# Editing a nanobody against ribose-5-phosphate isomerase B

The target was bacterial ribose-5-phosphate isomerase B.

Target sequence: MIALGSDHGGFALKQHIKTYLDSRGIAWKDFGCDSTESCDYPDFGAAAAKAVASGECEKGIVVCTTGIGISITANKVKGIRCALCRDVLSAELTRKHNNANMLALAGGFTGPFEAEHIVSAFLDTEFEGGRHERRVNKMMALED

Starting nanobody, numbered sequentially: EVQLVESGGGLVQAGGSLRLSCVASGIISSLYQMAWYRQPPGNERDWVATILSDLTYYADSVKGRFTVSRDNAKNTLYLQMNSLEPEDTATYYCWDFLREIWGQGTLVTVSS

All structures and binding outcomes described here were computed, and none was measured.

## Step 1. p.Leu55Ile/p.Leu98Ile

In the starting binder, Leu55 in CDR2 had no steady target contact, while Leu98 in CDR3 hydrogen-bonded through its backbone to target Asn99. With isoleucine at both positions, predicted affinity increased, and this design became the template, the basis for further edits.

Ile98 kept the backbone bond, and Ile55 grazed target Lys78. That light touch may have helped, but the contacts offered little explanation for the gain.

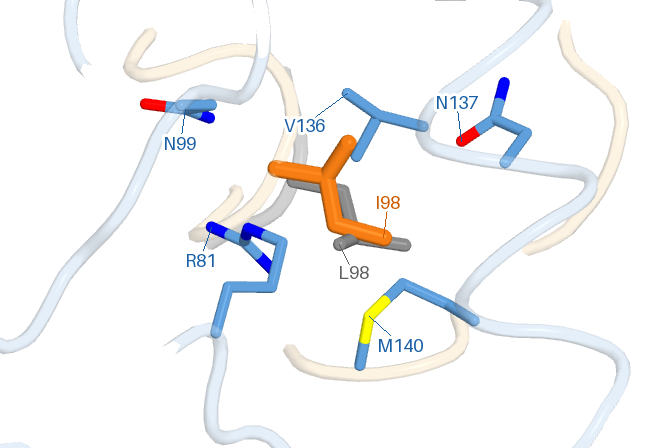
The p.Leu98Ile edit near target Asn99 and Met140, with the old side chain gray, the new one orange and target residues blue. These views use one predicted model apiece and draw its polar contacts as dashes; the discussion ignores those that don't recur across predictions.

## Step 2. p.Gln33Val/p.Phe97Asn

Binder Gln33 in CDR1 hydrogen-bonded to the backbone of target Ala53, and Phe97 in CDR3 rested against target Gly55. The variant scored far below the template and was discarded.

It could not be placed reliably on the target. Valine cannot form a side-chain hydrogen bond and asparagine lacks a broad aromatic face, so either loss could have been responsible.

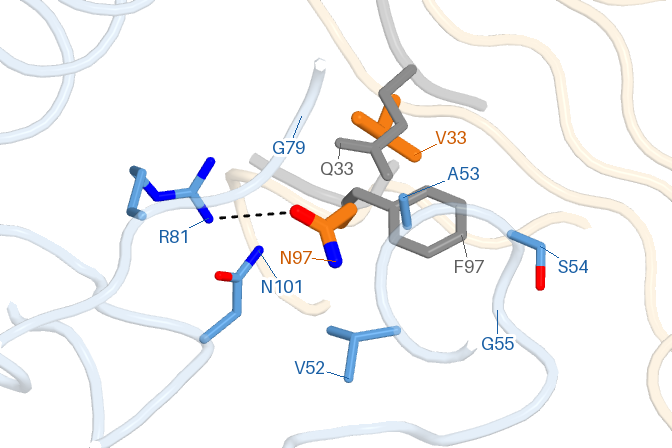
The p.Gln33Val/p.Phe97Asn edits beside target Ala53, Ser54 and Gly55.

## Step 3. p.Gln33Ile/p.Ile55Trp

This step again replaced Gln33, the partner of target Ala53, together with Ile55, which brushed target Lys78. The predicted effect was strongly negative, and the template was kept.

No dependable binding geometry emerged. As with valine, position 33 lost its polar group, although the bulky tryptophan might also have been hard to accommodate.

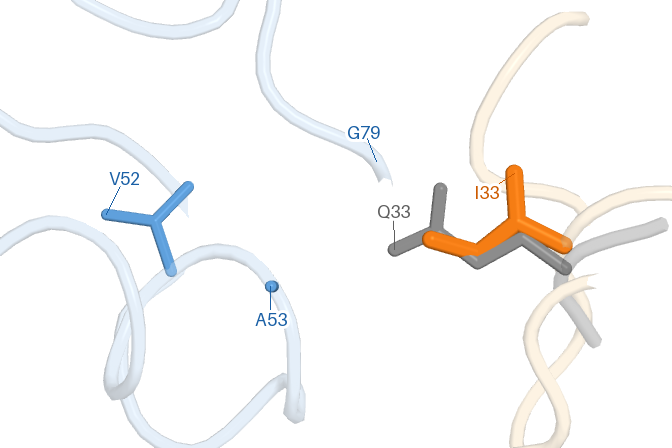
The p.Gln33Ile edit with target Val52, Ala53 and Gly79.

## Step 4. p.Leu52Phe/p.Ile55Leu

In CDR2, Leu52 lay against target Lys78 and Gly79, and Ile55 just reached the same lysine. Predicted affinity decreased sharply, so neither edit was retained.

The variant's position on the target was uncertain. Leu55 had been compatible with binding in the starting model, which made crowding by the Phe52 ring the likelier cause, though it was not tested alone.

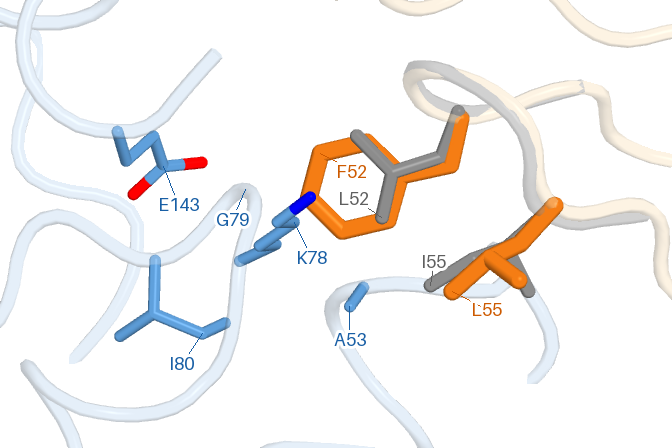
The p.Leu52Phe/p.Ile55Leu variant laid onto the template's pose, near target Ala53, Lys78 and Gly79.

## Step 5. p.Phe97Gln/p.Arg99Gln

Binder Phe97 covered target Gly55, while Arg99 leaned on target Glu133 and formed a salt bridge with it. The double glutamine variant was expected to be a much weaker binder and was set aside.

Its contacts could not be assigned with confidence. Removing an aromatic surface and a charge pair together probably cost more than two neutral amides could recover.

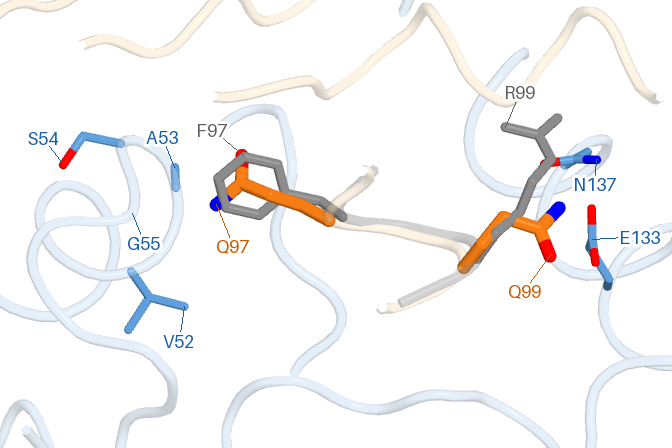
The p.Phe97Gln/p.Arg99Gln variant superimposed on the template's pose, with target Gly55 and Glu133.

## Step 6. p.Ser53Tyr

Binder Ser53 in CDR2 hydrogen-bonded to target Asp144. With tyrosine in its place, the modelled interface deteriorated greatly, and serine stayed.

Tyr53 lay against target Lys78, Glu143 and Asp144, and hydrogen-bonded to Glu143 and the Met140 backbone. However, binder Tyr32 lost its hydrogen bond to target Glu143 and its packing against both acidic residues. The new ring apparently competed with Tyr32 for the same patch, gaining contacts at the expense of more useful ones.

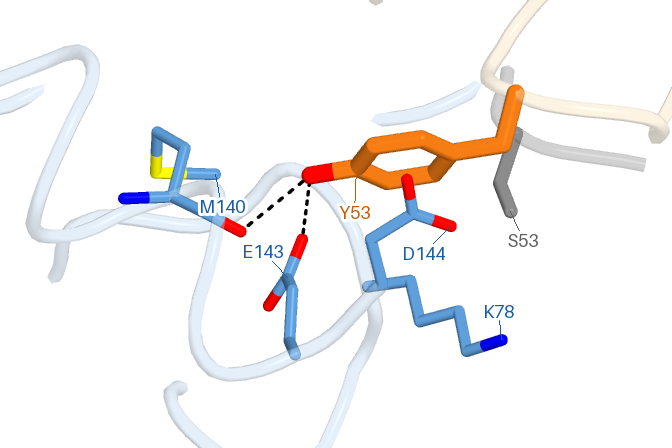
The p.Ser53Tyr edit among target Lys78, Met140, Glu143 and Asp144.

## Step 7. p.Tyr32Asn

Tyr32 in CDR1 contacted target Met140, Glu143 and Asp144, with a hydrogen bond to Glu143. This single edit scored far below the template and was dropped.

The model gave no reliable complex. Asparagine can form hydrogen bonds, but it was probably too short to reproduce the reach and packing surface of tyrosine.

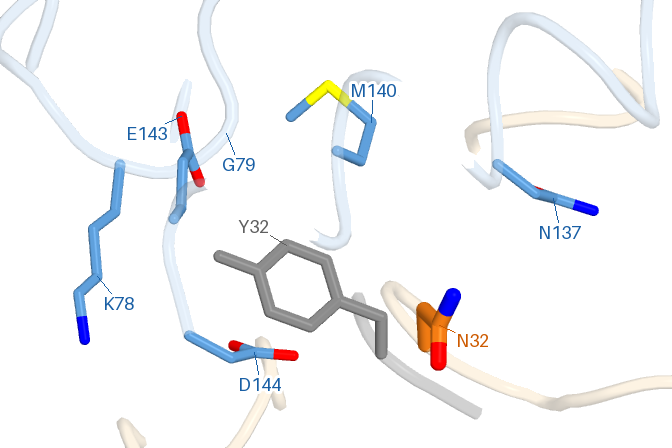
The p.Tyr32Asn edit facing target Met140, Glu143 and Asp144.

## Step 8. p.Ser53Pro/p.Ile98Pro

Prolines replaced binder Ser53, which bonded to target Asp144, and Ile98, whose backbone bonded to target Asn99. Predicted affinity decreased steeply, leaving the template unchanged.

No convincing placement was found. Proline lacks a backbone amide hydrogen and restricts loop geometry, so it may have disrupted bonding or shape in either loop.

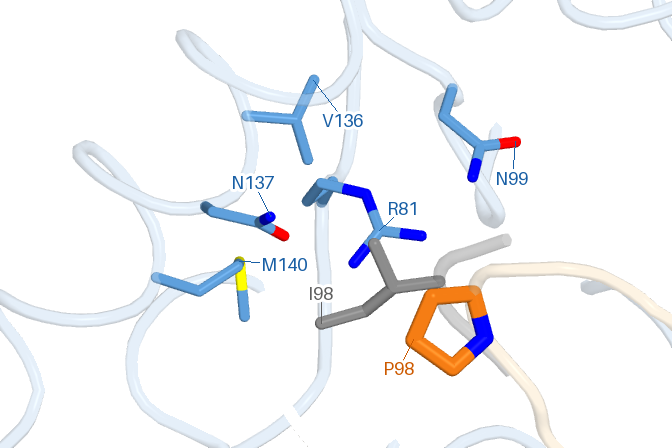
The p.Ile98Pro edit near target Arg81, Asn99 and Met140.

## Step 9. p.Leu52Ile/p.Ser53Gly/p.Glu100Arg

Binder Leu52 touched target Lys78 and Gly79, Ser53 bonded to target Asp144, and Glu100 in CDR3 formed a salt bridge with target Arg95. The modelled interface improved, and all three edits entered the template.

Ile52 sat against target Ala53 and Lys78, while Gly53 only skimmed target Asp144. Arg100 paired with target Glu58, although it also approached the target's positively charged Lys59 and Arg95. Elsewhere, binder Ile55 settled against target Lys78, and Phe97 against target Ser54. Closer packing may have outweighed the lost serine bond, but no single edit could be credited.

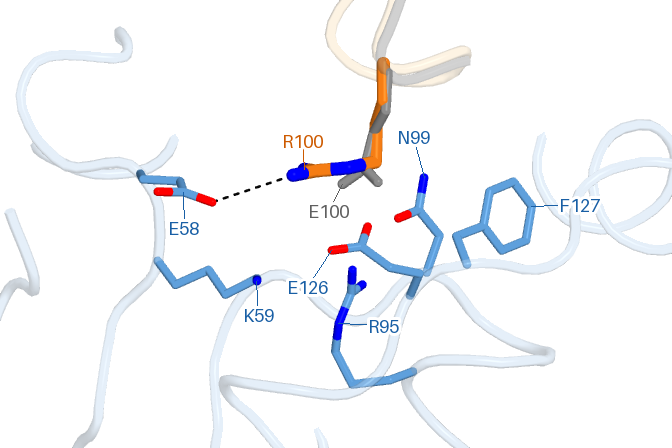
The p.Glu100Arg edit with target Glu58, Lys59, Arg95 and Phe127.

## Step 10. p.Tyr32Leu/p.Tyr57Trp/p.Phe97Arg

Three binder aromatics were changed: Tyr32 on target Met140, Glu143 and Asp144, Tyr57 on target Ser54, and Phe97 on target Ser54 and Gly55. The predicted effect was large and negative, and the edits were rejected.

The binding mode was unresolved. Losing Tyr32 could have sufficed, given step 7, so little could be inferred about Trp57 or Arg97.

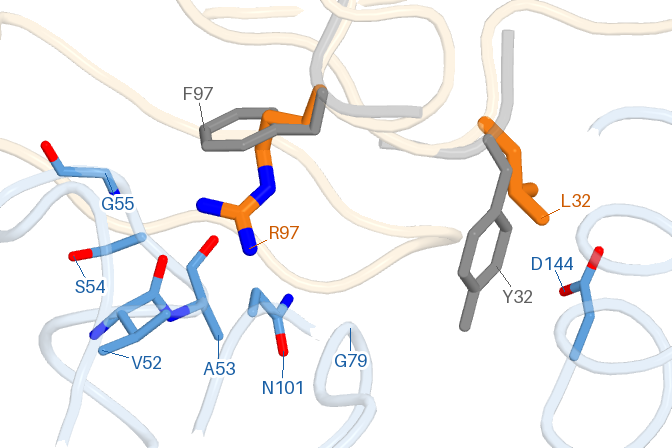
The p.Tyr32Leu/p.Phe97Arg edits overlaid on the template's pose, with target Ser54, Gly55 and Asp144.

## Step 11. p.Ile98Leu

Binder Ile98 now touched target Met140, besides bonding through its backbone to target Asn99. Restoring the original leucine gave a design that was expected to be a stronger binder, and it became the template.

Leu98 kept the Met140 contact without the backbone bond, and binder Tyr57 gained contact with target Lys50. Meanwhile, Tyr32 parted from target Met140, and binder Arg99 lost its packing and salt bridge with target Glu133. These mixed changes did not clearly explain the gain, but suggested that the salt bridge was dispensable.

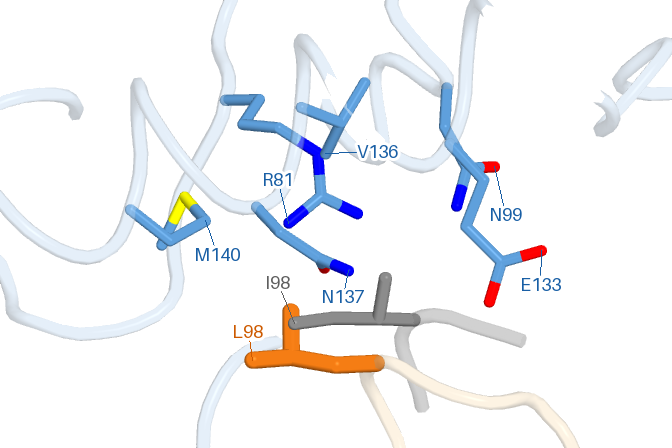
The p.Ile98Leu edit beside target Asn99, Glu133 and Met140.

## Step 12. p.Ser30Ile/p.Tyr32Asp/p.Leu98Ala

Ser30 in CDR1 had no stable partner, Tyr32 engaged target Glu143 and Asp144, and Leu98 rested on target Met140. The variant scored far below the template and was not kept.

Ile30 still made no steady contact, Asp32 brought negative charge close to target Asp144, and Ala98 only grazed target Glu133 and Asn137. Binder Ile52 and Phe97 also lost target Ala53 and Ser54, respectively. Charge repulsion and reduced packing probably both contributed.

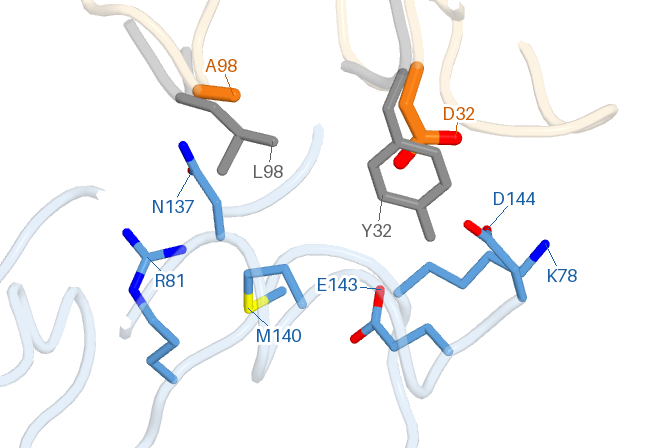
The p.Tyr32Asp/p.Leu98Ala edits near target Met140, Glu143 and Asp144.

## Step 13. p.Ile52Thr/p.Ile55Val

Both CDR2 isoleucines pressed against target Lys78, and Ile52 also met target Ala53. The modelled interface deteriorated markedly, so the isoleucines remained.

Thr52 retained only Lys78, which Val55 scarcely reached. Binder Asp54 gained a salt bridge to that lysine, but Tyr57 lost target Lys50 and Phe97 lost target Ser54. The charge pair apparently could not compensate for the diminished nonpolar packing.

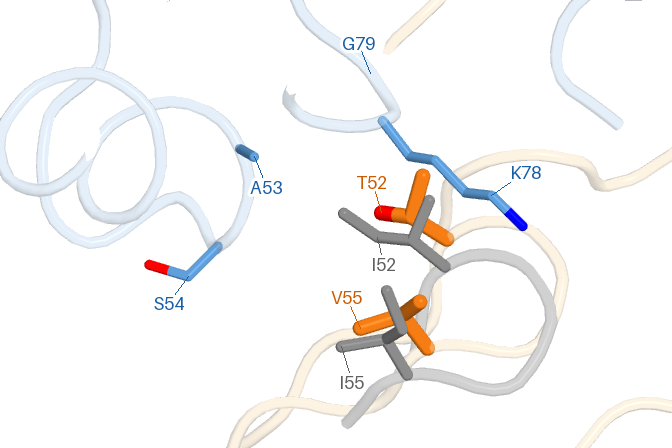
The p.Ile52Thr/p.Ile55Val edits with target Ala53 and Lys78.

## Step 14. p.Phe97Ala/p.Arg100Met

In the template, Phe97 covered target Ser54 and Gly55, and Arg100 now lay against target Phe127. Predicted affinity decreased greatly, and neither edit was carried forward.

Ala97 made no lasting contact, and Met100 only brushed target Asn99 and Phe127. A methyl group probably could not replace the ring, while methionine lacked the flat, charged group that suits arginine to an aromatic neighbour.

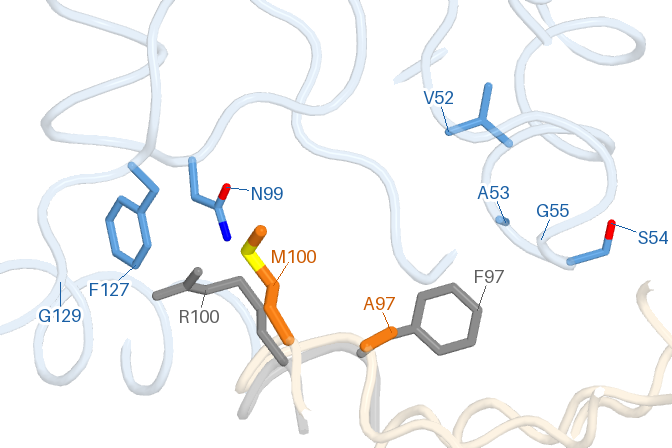
The p.Phe97Ala/p.Arg100Met edits beside target Ser54, Gly55 and Phe127.

## Step 15. p.Ser30Pro/p.Thr50Arg/p.Phe97Leu

Binder Ser30 lacked a steady contact, Thr50 in CDR2 touched target Ser54 and bonded to its backbone, and Phe97 lay over target Ser54 and Gly55. The variant was expected to be a far weaker binder, and the template stood.

No trustworthy arrangement was obtained. Arginine may have been too long for the threonine site, although a stiffened CDR1 or the missing ring could also have mattered.

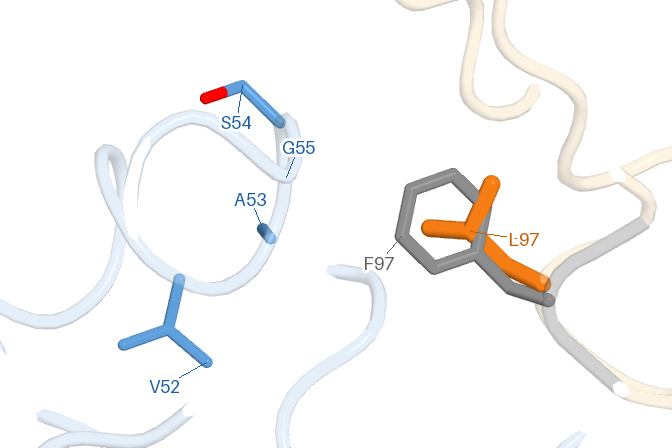
The p.Phe97Leu edit laid onto the template's pose, with target Val52 through Gly55.

## What the predictions favored

The best design came from step 11. It carried p.Leu52Ile/p.Ser53Gly/p.Leu55Ile/p.Glu100Arg and scored far above the starting nanobody, with a confidently predicted interface.

Final sequence: EVQLVESGGGLVQAGGSLRLSCVASGIISSLYQMAWYRQPPGNERDWVATIIGDITYYADSVKGRFTVSRDNAKNTLYLQMNSLEPEDTATYYCWDFLRRIWGQGTLVTVSS

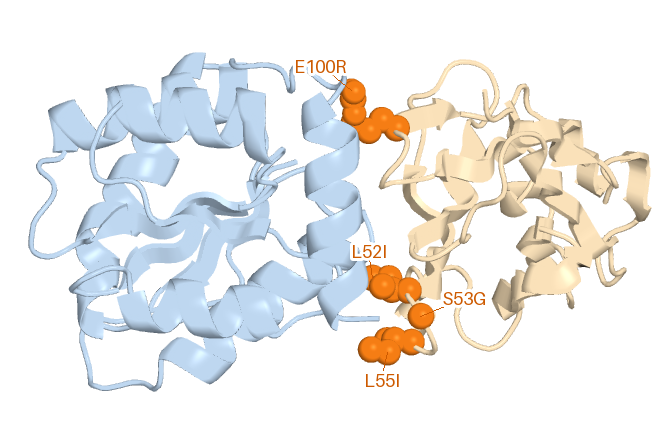
The final complex, with the target pale blue, the binder pale orange and side chains differing from the start as orange spheres.

The predictions favored a binder that hydrogen-bonded to the target backbone from Ala53 to Gly55, using Gln33, Thr50 and the framework residues Tyr37 and Trp47. Aromatic side chains supplied packing there, with Phe97 on target Ser54 and Gly55, and Tyr57 on target Lys50 and Ser54. Isoleucines at binder positions 52 and 55 suited target Lys78, and Arg100 met target Phe127. These preferences rested on contacts or combined edits. Single edits gave firmer support to Tyr32 against target Glu143 and Asp144, a small residue at binder position 53, and Leu98 against target Met140.

The predictions disfavored shortening Tyr32 or crowding it from position 53. Within combined edits, they also disfavored negative charge at binder position 32, nonpolar residues at 33, added bulk at 50 or 52, smaller side chains at 52 and 55, and every tested replacement of Phe97.